Researcher: The target is a DUF3347 domain-containing protein from Bacteroidota, possibly just one domain of it: MKNCMKSIVVIFVFLVGLQHVNAQETVLKEVLLTTLNSVNELDLSNLKTEDLMEYNTGLTDRIYEILESDKVEKEKVEAMKILSNDTERDLTDLLGKKMHKKYVKLMEDQLKPLIKKDKTLKHLF

The starting binder is a nanobody, numbered sequentially along its chain: QVQLQESGGGLVQAGGSLRLSCAASGRTDSIDIVAWFRQTPGKEREFVAAIIWHNGITLYADSVKGRLTISRGNAKNTVSLQMNVLKPDDTAVYYCAAIELTGRGPYYYWGQGTQVTVSS

Co-folded model of the target and the binder:
């Protein structure tokens, strides 16, 4: 259970859910992207920050492609698991192991107050 | 339920300023995000600015960055949108939205809107 919170993608899914999204979801997408890019506490170089922000834009787009798809819940879960594995590898490569762990913890802390609202997502983890 | 009331709209010359306010009542403990949207006739509502309630993080549409500022208002359960250096393109009905995250997606509560008109 705590181990499922080691992934940025999983945190994202707990926040937004797996339901079909509509045009008004643009606000939530932007809120999550802005949060993912809120890394002042991590003391990253300007180049690393720019690389991370570009990665996060692509990641957010990929998450929302899955959410907006006509896939059934089981297929969305499988797609998110694959994306989660890829994302954890990519962020480890980009940030290094130590900084990636700090980043995930920072994101968990920022978003955790919102996560307890959806009991239907427990089956993912 | 959450009820929202916008105020502060009006007519202003280009380059001028307005301050919009949004007062929330009802189940305000359930609000996770407060946002402003705007809409011109014949177009979809477009995002303007938002504030995440628990941590105060703000975000803005690119078209308004540096000119508009969202903040918590002076009164309890209020949000303000300070609008500076207004342009005719900012003319729209501005809507306040409260967003409750339910884990099955967001639920939106909408105000009735306030007209902002910027003359050239």
């Amino acid at each position: 259970m705590k181990n499922c919170m080691k992934s940025i993608v999983v945190i994202f899914v707990f926040l937004v859910g797996l339901q079909h999204v509509n045009a008004q979801e643009t606000v939530l997408k932007e809120v999550l992207l802005t949060t993912l890019n809120s890394v002042n506490e991590l003391d990253l170089s300007n180049l690393k920050t720019e690389d991370l922000m570009e990665y996060n834009t692509g990641l957010t787009d990929r998450i929302y492609e899955i959410l907006e798809s006509d896939k059934v819940e089981k297929e969305k879960v499988e797609a998110m698991k694959i994306l989660s594995n890829d994302t954890e590898r990519d962020l480890t490569d980009l940030l290094g192991k130590k900084m990636h762990k700090k980043y995930v913890k920072l994101m968990e802390d920022q978003l955790k107050p919102l996560i307890k609202k959806d009991k239907t997502l427990k089956h993912l983890f | 339920q959450v009820q929202l009331q916008e105020s502060g709209g009006g007519l202003v010359q280009a380059g001028g300023s307005l301050r919009l306010s949004c007062a929330a009542s009802g189940r305000t403990d359930s609000i996770d995000i407060v946002a402003w949207f705007r809409q011109t006739p014949g177009k979809e509502r477009e995002f303007v600015a938002a504030i995440i309630w628990h941590n105060g993080i703000t975000l803005y549409a690119d078209s308004v960055k540096g000119r508009l500022t969202i903040s918590r208002g002076n009164a309890k359960n209020t949000v303000s949108l300070q609008m500076n250096v207004l342009k005719p393109d900012d003319t729209a009905v501005y809507y306040c939205a409260a967003i409750e995250l339910t884990g099955r997606g967001p639920y939106y509560y909408w105000g009735q809107g306030t007209q902002v008109t910027v003359s050239s």

How does it sit?

Modeller: Against a largely helical surface. The binder's F37, F47 and I99 pack on target V27, and its I33, I52 and L59 on V31. In CDR2, H54 and N55 hydrogen-bond to target Q110, while CDR3 reaches Q19, Q24, L28 and L114. All structures and outcomes here are computed, with no experiment behind them. Each variant is compared with the reference, the best design so far.

Researcher: What happens with S30R, R104M and Y108K together?

Modeller: Binder S30 has no steady contact, while R104 and Y108 pack on and hydrogen-bond to target Q19 and Q24, respectively. The variant is predicted to bind worse and is dropped. R30 and M104 find no lasting partner, and K108 only grazes Q24. Losing both anchors may explain it, though the edits cannot be separated.

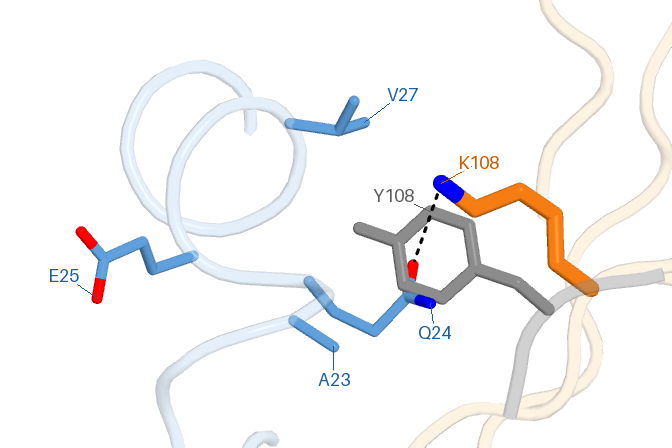
Y108K beside target Q24 and V27, with the old side chain gray, the new one orange and target residues blue. These views use one predicted model apiece and draw its polar contacts as dashes; some don't hold up in repeat predictions, and the text doesn't count them.

Researcher: And G103D, in CDR3?

Modeller: The glycine only brushes target F14, G17, D118 and L121. Predicted binding is improved, and this becomes the reference. The new aspartate lies near the like-charged target D118, so its contacts do not explain the gain.

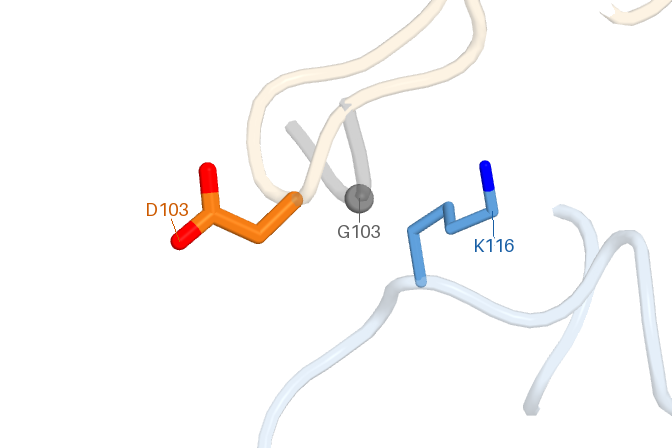
G103D near target K116, with the old binder laid onto the new pose.

Researcher: What about L59K?

Modeller: This CDR2 leucine rests on target E30, V31 and T34. The variant is expected to be a much weaker binder, so leucine stays. No reliable pose emerges. Lysine could in principle pair with E30, but this spot probably needs nonpolar cover instead.

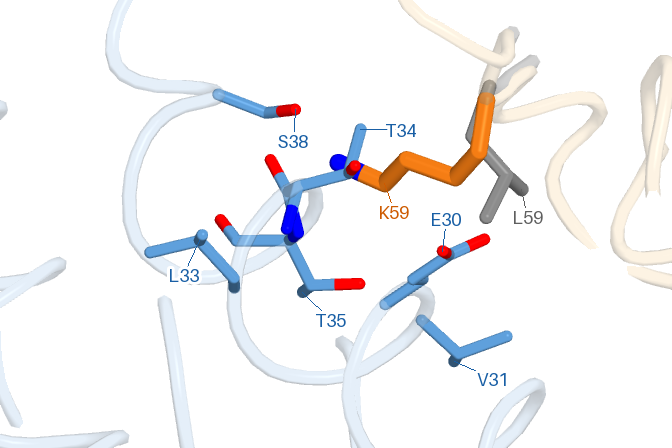
L59K near target E30, V31 and T34, with the variant laid onto the earlier design's pose.

Researcher: How does N55Q fare?

Modeller: The asparagine hydrogen-bonds to target Q110. The edit comes out far behind in the prediction and is discarded. The pose shifts, Q55 merely skims P113 and L114, and binder H54 loses its hold on Q110, P113 and L114. The extra methylene may put the amide out of register.

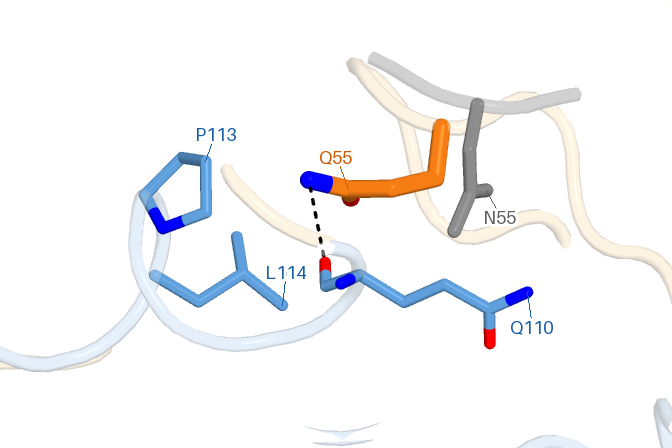
N55Q with target Q110, P113 and L114.

Researcher: What does P106E do?

Modeller: In the reference, this CDR3 proline packs against target L28. The variant is predicted to bind better and takes over as the reference. E106 still touches L28 and adds packing and a salt bridge with target K117. Glutamate seems to suit both neighbours, offering methylenes to the leucine and a carboxylate to the lysine.

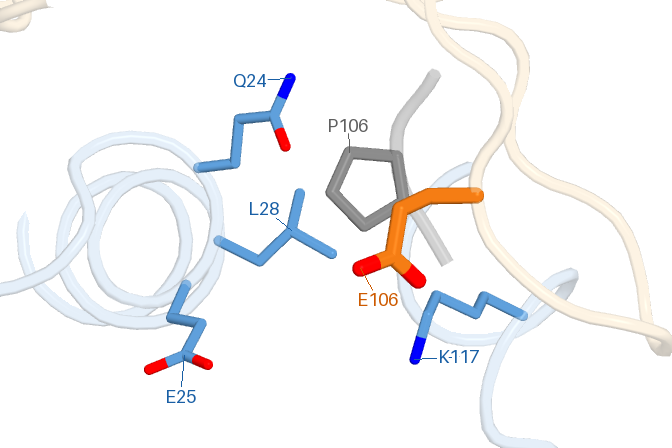
P106E among target Q24, E25, L28 and K117.

Researcher: And Y108W?

Modeller: The tyrosine lies against target Q24. Predicted binding is sharply reduced, and the reference stands. Tryptophan touches both Q24 and V27, but the pose moves: binder D32 trades its salt bridge with target K116 for one with K117, which also hydrogen-bonds to the backbone of binder S30. The larger ring may be hard to accommodate in this background.

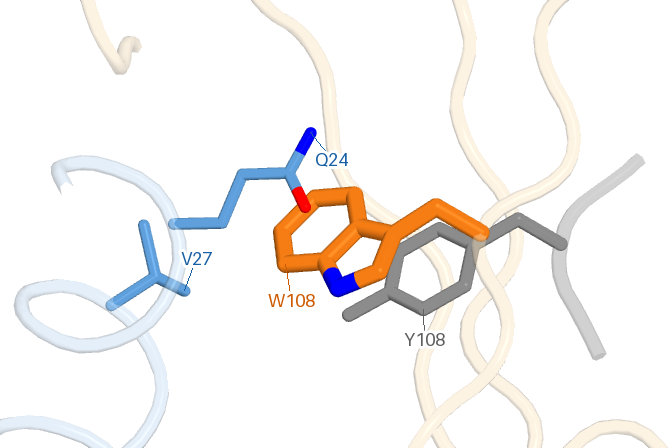
Y108W beside target Q24 and V27.

Researcher: What if D29S, R104E and Y108W come together?

Modeller: Neither D29 nor R104 has a steady target contact in the reference, and Y108 packs on Q24. This variant comes out ahead in the prediction, so all three edits carry forward. W108 covers Q24 and V27, and binder I57 gains packing on target Q110. S29 and E104 make no steady contact, yet one or both evidently change how tryptophan fares. The contacts do not show how.

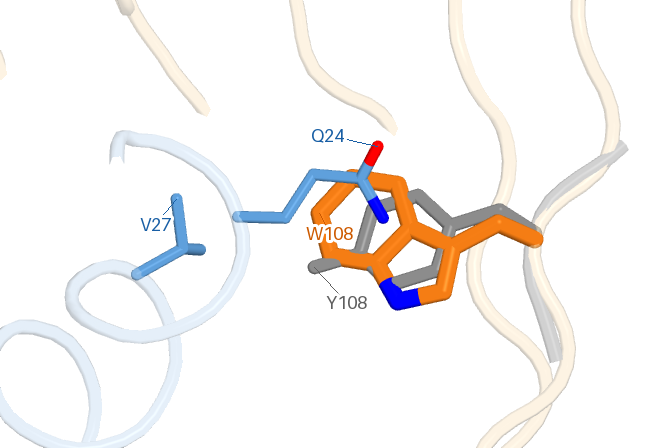
Y108W, within the triple edit, beside target Q24 and V27.

Researcher: How about N55L, T102I and G105L?

Modeller: All three binder residues make only glancing contact: N55 with target Q110, T102 with K116 and K117, and G105 with K117. The combination is predicted to bind far worse and is set aside. It has no dependable pose. Greasy side chains may suit these polar neighbours poorly, or the loop may need glycine's flexibility, but no single edit can be blamed.

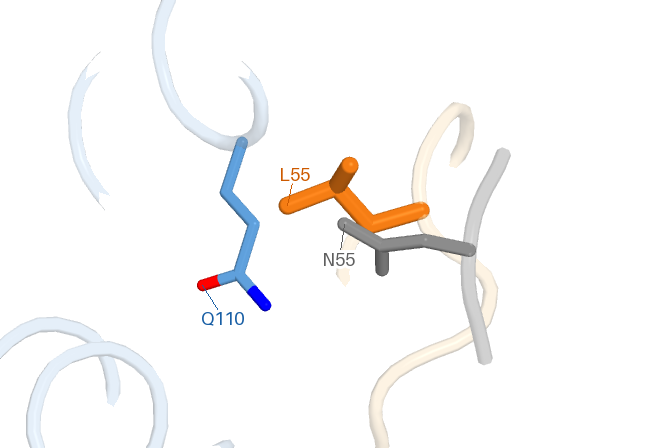
N55L near target Q110.

Researcher: What about T58S?

Modeller: This CDR2 threonine scarcely touches target T34. Predicted binding is essentially unchanged, and the reference keeps threonine. Serine makes the same faint contact, although neighbouring I57 loses its packing on target T35. The methyl group appears to matter little.

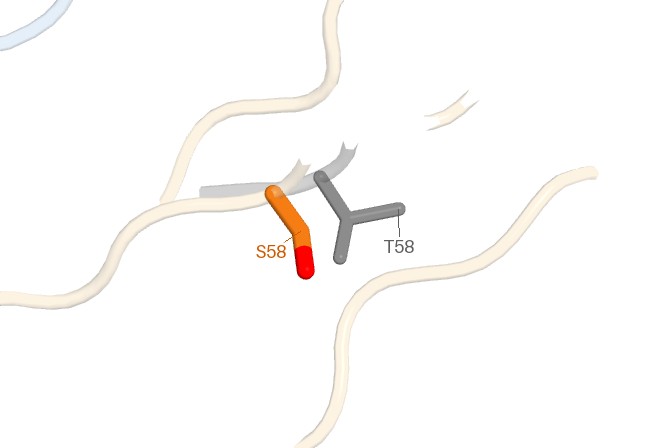
T58S, with no target residue close enough to be drawn.

Researcher: And S29D with W53R?

Modeller: Neither binder residue contacts the target steadily. The variant is expected to be a stronger binder and becomes the reference, restoring the original D29. The new side chains also lack steady partners, but binder H54 now packs on and hydrogen-bonds to target D109. It gives up packing on Q110, and binder D32 leaves P113. The benefit may be indirect, through H54, and neither edit can claim it alone.

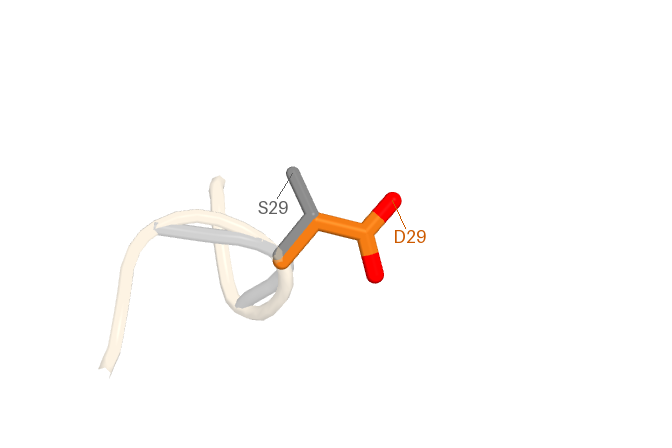
S29D, with the old binder laid onto the new pose and no target residue close enough to be drawn.

Researcher: What follows from L59I and L101V?

Modeller: Binder L59 covers target E30, V31 and T34, while L101 spans L28, P113 and K117. The pair falls far behind in the prediction, so both leucines remain. I59 keeps the same partners, but V101 reaches only K117. The pose shifts, and H54 leaves D109 for the backbone of Q110. Valine's shorter reach is a plausible cause, though isoleucine's different branching could contribute.

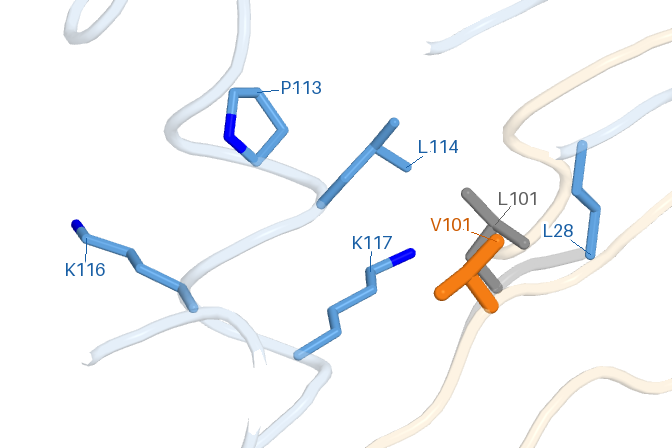
L101V among target L28, P113 and K117.

Researcher: And W108K?

Modeller: The tryptophan packs on target Q24 and V27. With lysine, predicted binding is reduced, so W108 stays. K108 hardly meets Q24, and binder F47 and E106 lose their packing on V27 and K117, respectively. A thin, charged chain probably cannot replace a broad ring here.

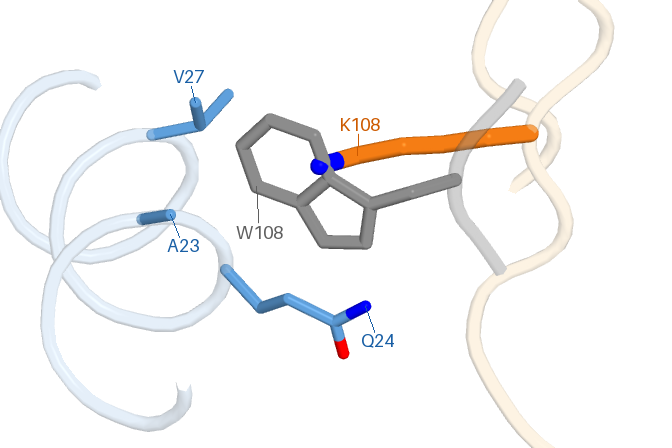
W108K near target A23, Q24 and V27.

Researcher: What does I33T do?

Modeller: This CDR1 isoleucine sits on target V31. The variant is predicted to bind much worse and is not kept. Threonine barely reaches V31, and the pose shifts. Binder H54 and N55 find hydrogen bonds to target T35 and T34, but the H54 bonds to D109 and the D32 salt bridge to K116 disappear. Isoleucine's nonpolar bulk likely helps seat the whole binder.

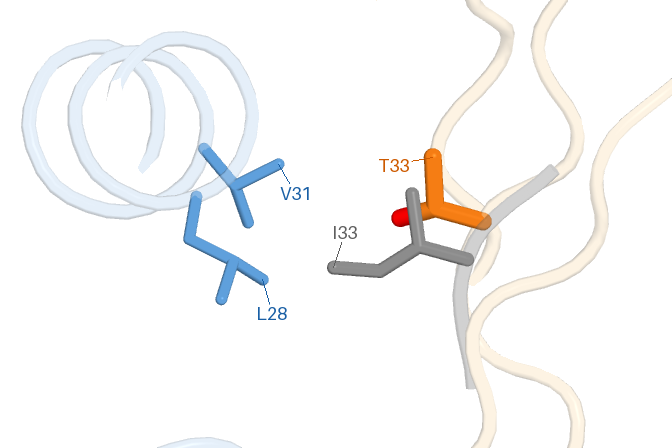
I33T beside target L28 and V31.

Researcher: How does E106R compare?

Modeller: The glutamate packs on target L28 and K117 and pairs with the lysine's charge. This variant is expected to be a weaker binder, so E106 remains. Arginine keeps L28 and forms a salt bridge with target E25 instead. Meanwhile, the bridge from binder D32 to K116 goes, as does part of H54's hold on D109. Pairing with K117 seems to support the wider interface better.

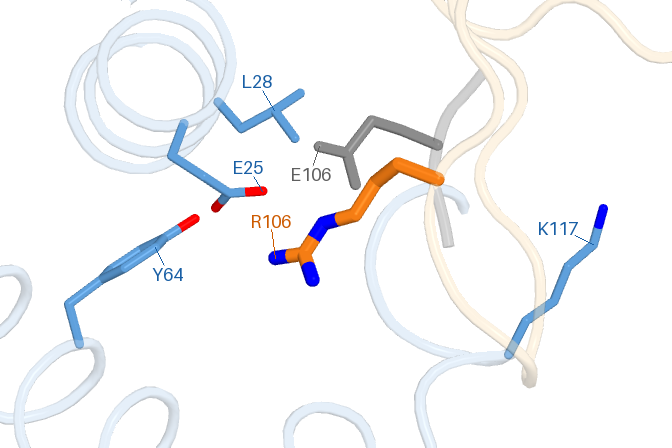
E106R among target E25, L28 and K117.

Researcher: And R53W, D103E and E106D together?

Modeller: Binder R53 has no steady contact, D103 brushes target K116 and K117, and E106 packs on L28 and bridges to K117. The variant comes out behind in the prediction, leaving the reference as it is. W53 finds no steady partner, and E103 only grazes K116, K117 and K119. D106 keeps the salt bridge but loses L28, while H54's packing moves from D109 back to Q110. Aspartate's shortness or the return of W53 could each contribute.

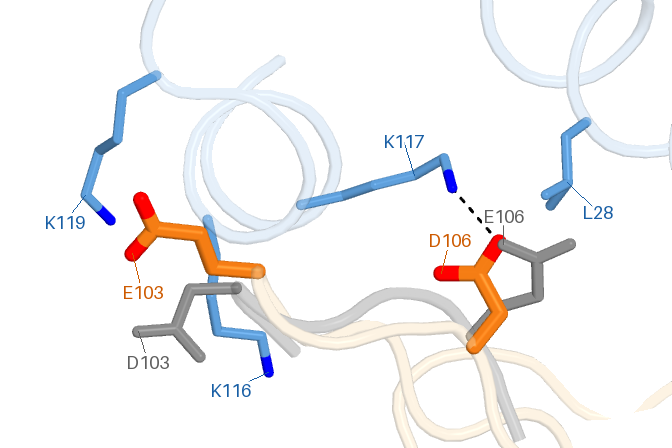
E106D and D103E near target L28, K116, K117 and K119.

Researcher: Which design is best overall?

Modeller: The current reference, which carries W53R, G103D, R104E, P106E and Y108W. It has a confidently modelled interface and is predicted to bind far better than the start: QVQLQESGGGLVQAGGSLRLSCAASGRTDSIDIVAWFRQTPGKEREFVAAIIRHNGITLYADSVKGRLTISRGNAKNTVSLQMNVLKPDDTAVYYCAAIELTDEGEYWYWGQGTQVTVSS

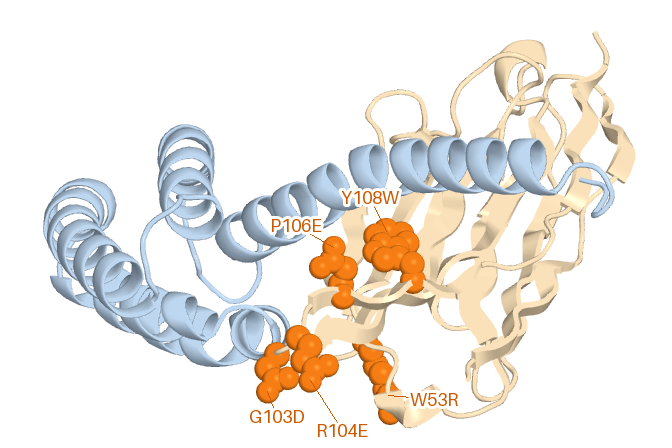
The final complex, with the target pale blue, the binder pale orange and side chains that differ from the start shown as orange spheres.

Researcher: So what does this target want from a binder?

Modeller: The predictions favor nonpolar cover over target V27, L28 and V31. Binder I33, I52 and L59 meet V31, F37 and F47 meet V27, and L101 links L28 to P113 and K117. Position 108 favors an aromatic ring against Q24, with tryptophan coming out ahead only alongside other edits.

Around that core, they favor acids facing the target's lysines: D32 for K116, and E106 for K117, long enough to touch L28 too. H54 hydrogen-bonds to target D109, and framework R45 and W110 meet H20. D103, E104 and R53 belong to the favored design without clear direct roles.

The predictions argue against lysine at binder position 59 or 108, threonine at 33, glutamine at 55 and arginine at 106. They also disfavor the combined hydrophobic edits at 55, 102 and 105, and replacing L59 and L101 together with beta-branched residues. A new contact is worth judging by whether the rest of the interface stays in place.